Engineer: A phenylalanine on a strand, with lysines nearby, marks this site on the HIT domain-containing protein from Mycolicibacterium madagascariense.

The target is: MVVKTDLVAAFFPKEPATLGHTLVVPLKHIPDIWSVDDEYAAALMAVTREVAGAVRSAFEPEGLNIIQSNGEAATQTVDHLHVHVVPRWSGDDIGPIWPSGSSIDDASLDSALARLRATMAGAR

The starting nanobody is: QVQLVESGGGLVQAGGSLRLSCAASGSISGFVILGWYRQAPGKQRELVAAIILDVGTDYADSVKGRFTLSRDNAKNTVYLQMNSLKPEDTAVYYCNVDRDGDYWGQGTQVTVSS

Co-folded model of the target and the binder:
């Protein structure tokens, strides 16, 4: 156990991706980002930030990813929200996480932005 | 509310084995943390072993390779298999689970004679 609060725990996975890879999870069953409330969302991010700082100091990685996956297409395999703190080095086993380019045209982007803004206005 | 009942403690010679059991009053499949703590006389309670979401395990350095934590969801029971026991393992062992709050058993005494 790296750290445990009333709401959140941080620990090492059984099969780490890199040295210092740490998981941060809520202490109640919350399956994904769409199910988390404000209290747990704030607590998760606060502990994630603290762990990321500690990982940086302890392992001196060249970079660091914060990854939280929701749904099978995003490779979620555990039905419980978990945040990965993943230290990175050049040539590590993870490799690139972004595509080399974008195939989305400007008209599609303008339409997507309008649609998202409308959805955000209704949700607020 | 969850009630936890430990069993399987006792007196054993050094080098021997014991298996601790913790029976829960309800399903353990929804728990985030399942584990065992111990407290020796005059010492603080310490973590022995924990399972976290089936994706993480945590063992005290002093028990690694000797103790094994497991679960049987059908029986709502958590087990601690303790092999190669040492006098230093003498303590009261407490079952602990976390599901939106900590729950503790009453403890079971383990005594390892030299």
């Amino acid at each position: 156990m790296v750290v445990k609060t009333d709401l959140v725990a941080a620990f090492f996975p059984k099969e780490p991706a890199t040295l210092g890879h740490t998981l941060v999870v809520p202490l109640k069953h919350i399956p994904d980002i769409w199910s988390v409330d404000d209290e747990y969302a704030a607590a998760l991010m606060a502990v994630t930030r603290e762990v990321a700082g500690a990982v940086r100091s302890a392992f001196e990685p060249e970079g660091l990813n914060i990854i939280q996956s929701n749904g099978e297409a995003a490779t979620q395999t555990v039905d419980h929200l978990h945040v990965h703190v993943v230290p990175r080095w050049s040539g590590d086993d993870i490799g690139p996480i972004w595509p080399s380019g974008s195939s989305i045209d400007d008209a599609s982007l303008d339409s997507a932005l309008a649609r998202l803004r409308a959805t955000m206005a209704g949700a607020r | 509310q969850v009630q936890l009942v430990e069993s399987g403690g006792g007196l054993v010679q050094a080098g021997g084995s014991l298996r601790l059991s913790c029976a829960a009053s309800g399903s353990i499949s929804g728990f985030v943390i399942l584990g065992w703590y111990r407290q020796a006389p005059g010492k603080q309670r310490e973590l022995v072993a924990a399972i976290i979401l089936d994706v993480g395990t945590d063992y005290a350095d002093s028990v690694k390779g000797r103790f094994t934590l497991s679960r049987d969801n059908a029986k709502n029971t958590v087990y601690l298999q303790m092999n190669s026991l040492k006098p230093e393992d003498t303590a009261v062992y407490y079952c602990n689970v976390d599901r939106d709050g900590d729950y503790w058993g009453q403890g079971t005494q383990v005594t390892v004679s030299s």

Analyst: That is target F11, with numbering sequential along each chain rather than by an antibody scheme. All structures and outcomes here are computed, not measured.

Engineer: In the binder's CDR2, V55 rests on target F11 and shares a backbone hydrogen bond with K14. What is the verdict on V55I?

Analyst: Predicted to be beneficial, so it becomes the running best. I55 keeps both contacts and adds target L23 and V78. Its extra carbon probably fills more of this hydrophobic patch.

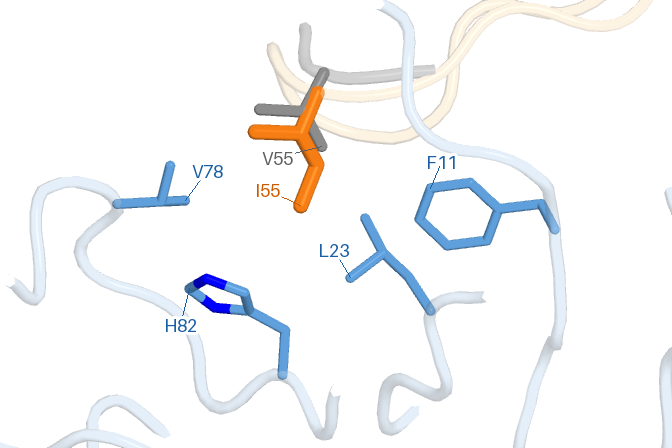
V55I beside target F11, L23, V78 and H82, with the old side chain gray, the new one orange and target residues blue. Throughout, dashed lines are the polar contacts of just the one model drawn; some don't hold up in repeat predictions, and the text doesn't count them.

Engineer: Also in CDR2, G56 grazes target F11, F12 and K14, and T57 lies against K14. Is G56R+T57N an improvement on the running best?

Analyst: No, a predicted step backward. R56 contacts target F11 and F12 and hydrogen-bonds to the F12 backbone, but N57 has no stable contact. Binder D54 and I55 lose their backbone bonds to target K14, suggesting that the loop shifts.

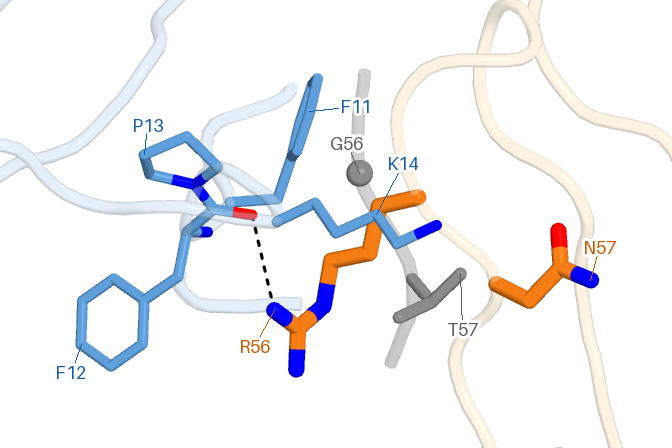
G56R+T57N beside target F11, F12, P13 and K14.

Engineer: CDR2's L53 sits against target V25 and H80, and T57 against K14. Does L53P+T57A make a better binder?

Analyst: No, it is predicted to be far poorer. No reliable pose emerges. Proline may distort the loop, though its effect cannot be separated from the alanine's.

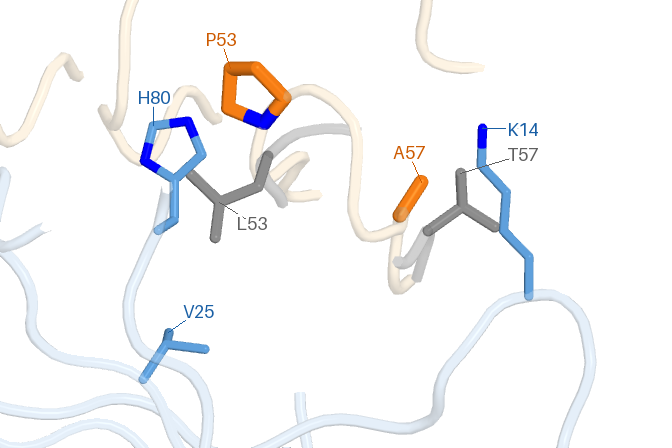
L53P+T57A with target K14, V25 and H80.

Engineer: I52 in CDR2 touches target M1 and F11, while D98 in CDR3 forms a salt bridge with target K4. Would I52F+D98T strengthen the grip?

Analyst: Yes, modelled binding strengthens, and both mutations carry forward. F52 keeps the same partners, while T98 hydrogen-bonds to target K4 and touches L27. Binder D100 loses its hydrogen bond to target Y40. Aromatic packing or threonine's mix of polar and nonpolar contact could explain the gain.

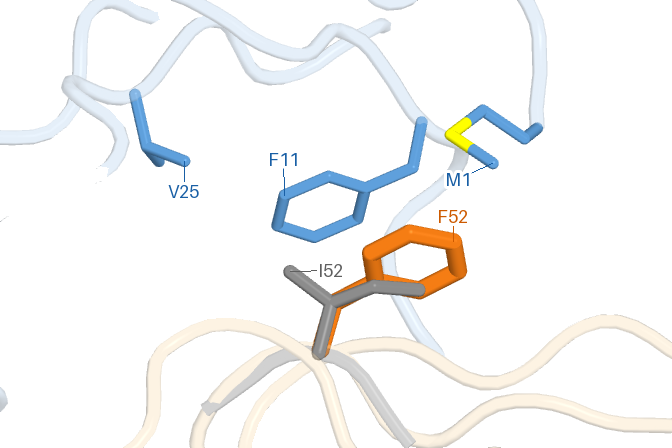
I52F beside target M1, F11 and V25.

Engineer: Binder F52 now lies against target M1 and F11, and L53 against H80. What is the verdict on F52V+L53F?

Analyst: Detrimental, by prediction. V52 keeps target F11 but loses M1, and F53 touches H29 as well as H80. Binder I55 and D100 pick up target V78 and Y40, respectively. Those gains may not repay shrinking position 52, or the new ring may fit poorly.

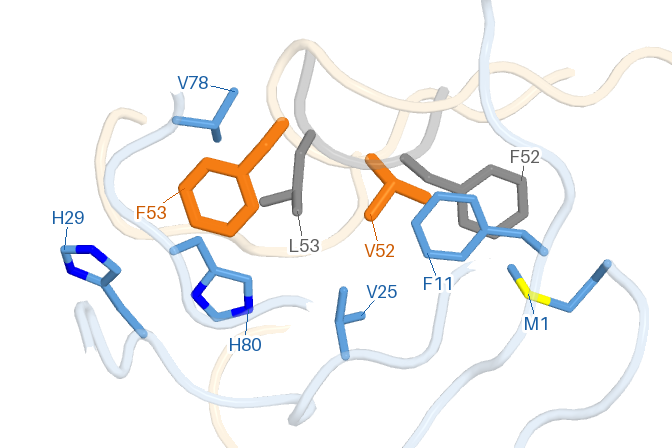
F52V+L53F among target M1, F11, V25, H29, V78 and H80.

Engineer: With binder F52 still on target M1 and F11, and G56 skimming F11 through K14, does F52W+G56D improve on the running best?

Analyst: No, it is a large predicted step backward, with no dependable pose to inspect. Tryptophan may be too bulky, or aspartate may not fit where glycine does.

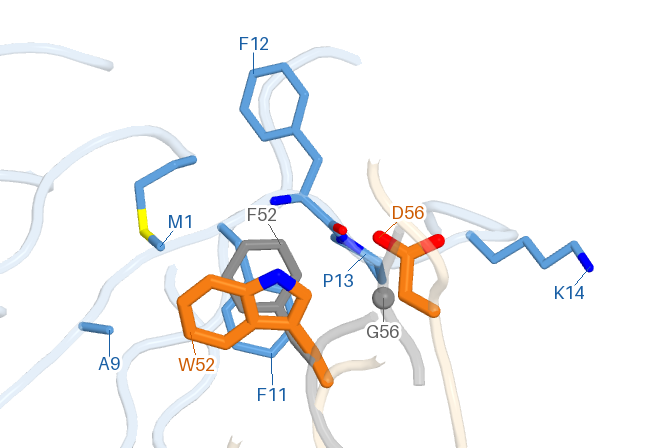
F52W+G56D with target M1, A9 and F11 through K14.

Engineer: L34 in CDR1 has no stable target contact, and T57 now only brushes target F12 and K14. Is the L34E+T57M version a better binder?

Analyst: Yes, it is predicted to bind better, and it becomes the running best. E34 also lacks a stable contact, but M57 lies against target K14, and binder I55 regains V78, a contact that comes and goes between models. Methionine plausibly suits lysine's hydrocarbon stem, although E34 could contribute indirectly.

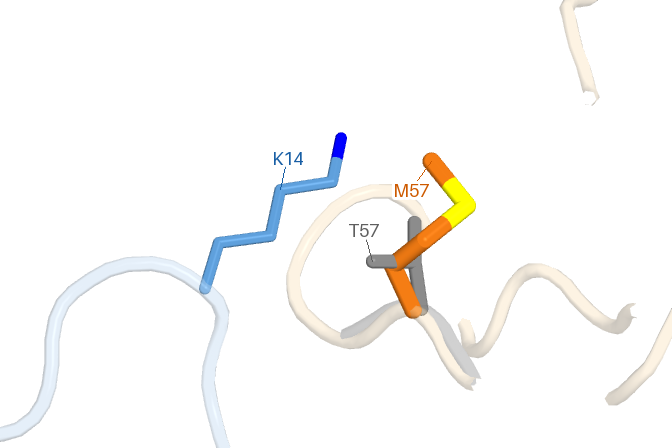
T57M beside target K14.

Engineer: CDR1's V32 rests on target L27 and K28, while G56 lightly meets F11 through K14. Would V32S+G56Q tighten the grip?

Analyst: No, the expected grip is much weaker, and the binder cannot be placed with confidence. Serine may give up nonpolar packing, and glutamine may strain CDR2.

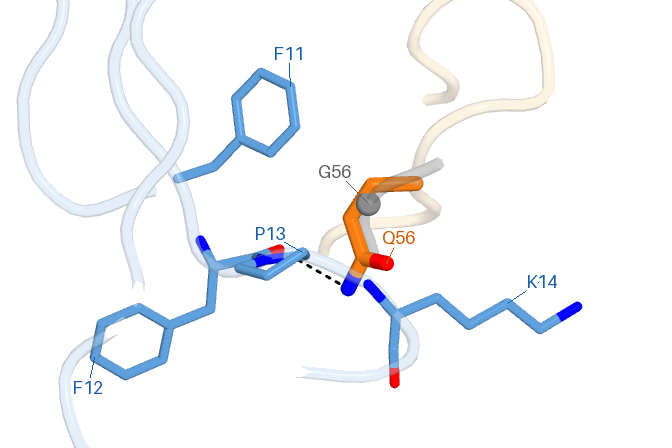
G56Q with target F11, F12, P13 and K14.

Engineer: Binder V32 touches target L27 and K28, and T98 touches L27 and hydrogen-bonds to K4. What is the verdict on V32I+T98L?

Analyst: Computed to be detrimental. I32 adds target H80, while L98 keeps L27 but loses the K4 bond. Binder I33 comes away from target K4 and L27, and framework L47 from target M1. The larger side chains may nudge their neighbours out of place.

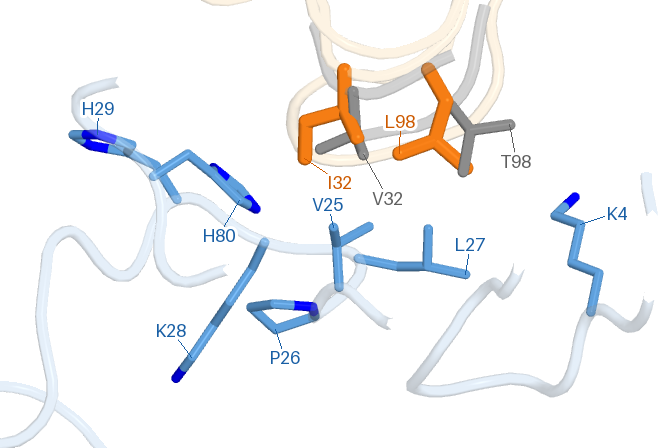
V32I+T98L near target K4, L27, K28 and H80.

Engineer: Binder L53 contacts target V25 and H80, and I55 covers F11, L23 and V78 while bonding to the K14 backbone. Is L53V+I55M an improvement?

Analyst: No, the prediction is a step backward. V53 loses target V25, while M55 keeps its position's contacts and adds H82. Binder D54 gains a salt bridge to target K14, but binder M57 loses K14 and L47 loses M1. The packing given up may matter more than the additions.

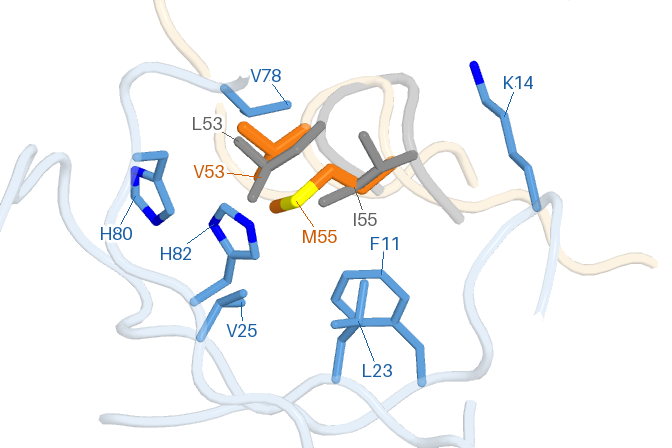
L53V+I55M among target F11, K14, L23, V25, V78, H80 and H82.

Engineer: CDR1's I33 leans on target K4 and L27, and I55 on F11, L23 and V78. Does I33L+I55V bind better than the running best?

Analyst: No, it is modelled as a far poorer binder. L33 only grazes target M1. V55 keeps target F11 and the K14 backbone bond but loses L23 and V78. Thinner packing in two places is the likely cause.

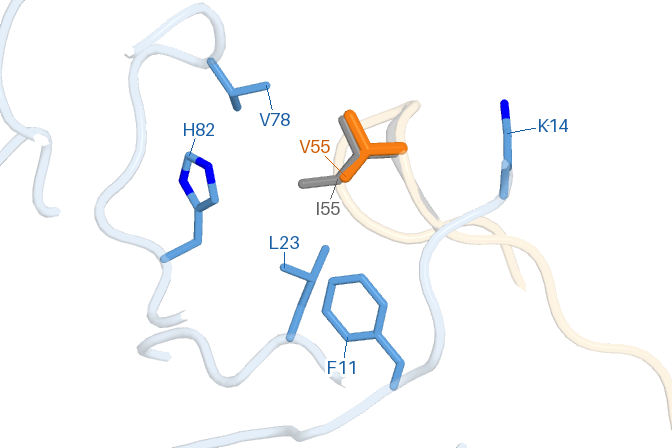
I55V beside target F11, K14, L23, V78 and H82.

Engineer: In CDR2, L53 meets target V25 and H80, and D58 hydrogen-bonds to the backbone of target M1. Would L53N+D58K strengthen the hold?

Analyst: No, predicted binding weakens greatly, and no trustworthy pose remains. Asparagine would put a polar group against nonpolar surface, and lysine cannot accept a hydrogen bond as aspartate does. Either could be responsible.

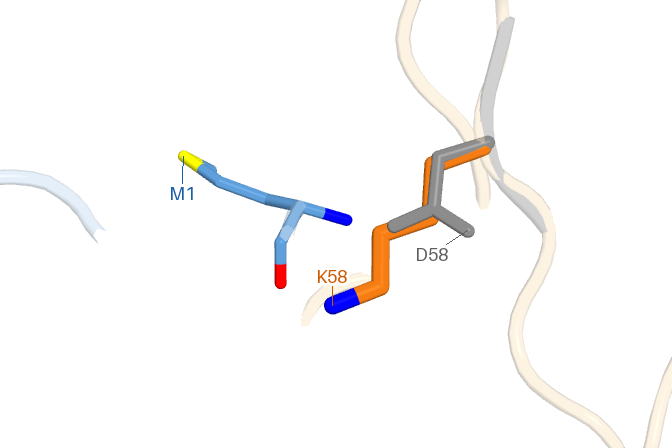
D58K beside target M1, with the variant laid onto the earlier design's pose.

Engineer: Binder V32 lies on target L27 and K28, and L53 on V25 and H80. What is the verdict on V32L+L53I?

Analyst: Strongly detrimental in the prediction. L32 adds target H80, while I53 keeps H80 but loses V25. Binder I33 also loses target K4, and L47 loses M1. Both mutations stay hydrophobic, so shape is probably the problem.

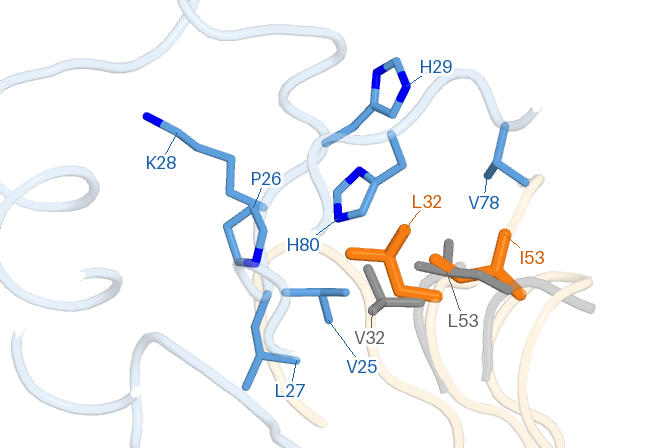
V32L+L53I near target V25, L27, K28 and H80.

Engineer: Binder F52 contacts target M1 and F11. Is F52H an improvement on the running best?

Analyst: No, a computed step backward. H52 keeps both partners, and target M1 gains packing from binder D58 while losing it from L47. The more polar ring probably suits these greasy neighbours less well.

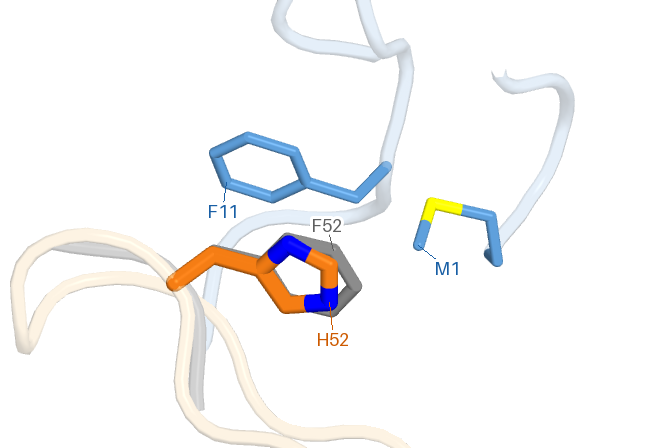
F52H beside target M1 and F11.

Engineer: Binder G56 makes only glancing contact with target F11 through K14. Is the G56K design a better binder?

Analyst: No, it is predicted to be much poorer. K56 touches target K14 and hydrogen-bonds to the F12 backbone, but K14 loses its backbone bonds with binder D54 and I55 and its contact with M57. The arginine design loses those same bonds, suggesting that glycine permits the loop shape they need.

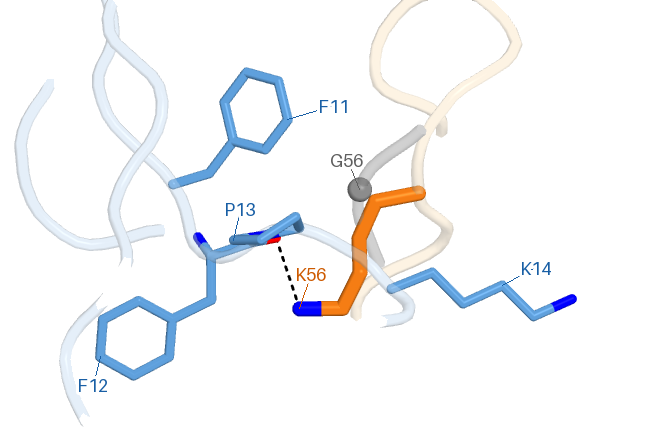
G56K beside target F11, F12, P13 and K14.

Engineer: Binder V32 sits against target L27 and K28, and I55 against F11, L23 and V78. Would V32T+I55V strengthen the grip?

Analyst: No, the modelled grip is far weaker. T32 touches target L27 and H80 and hydrogen-bonds to the L27 backbone, but loses K28. V55 again gives up target L23 and V78. The new bond apparently cannot replace that packing.

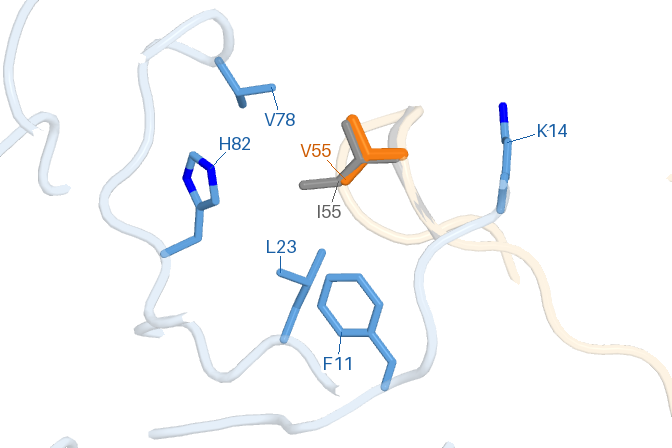
I55V with target F11, K14, L23, V78 and H82.

Engineer: Which design is best overall?

Analyst: The one carrying L34E+I52F+V55I+T57M+D98T. It is predicted to bind far better than the start, with a confidently modelled interface.

Its sequence is: QVQLVESGGGLVQAGGSLRLSCAASGSISGFVIEGWYRQAPGKQRELVAAIFLDIGMDYADSVKGRFTLSRDNAKNTVYLQMNSLKPEDTAVYYCNVTRDGDYWGQGTQVTVSS

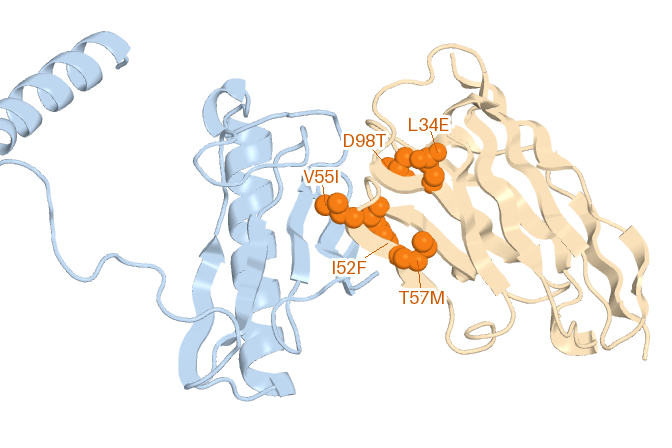
The whole final complex, with the target pale blue, the binder pale orange and side chains that differ from the start as orange spheres.

Engineer: What does this target want from a binder?

Analyst: The predictions favor closely fitted hydrophobic side chains in CDR2: F52 on target M1 and F11, L53 on target V25 and H80, and I55 on target F11, L23 and V78. They also favor glycine at 56, which appears to let binder D54 and I55 make their backbone bonds to target K14. Binder M57 lies along that lysine, while D58 and framework L47 hold target M1.

In CDR1, the preference is for compact V32 on target L27 and K28, and I33 on target K4 and L27. CDR3 supplies polar partners, T98 and D102 for target K4 and the D100 backbone for target L27. Binder E34, M57 and T98 each arrive with another mutation, so their individual worth is uncertain.

The predictions argue against a side chain at 56, a more polar ring at 52 and a shorter side chain at 55. Every design altering 32 or 53 also fares worse, though always with a second mutation. Above all, they favor added contacts that leave the central packing and backbone hydrogen bonds in place.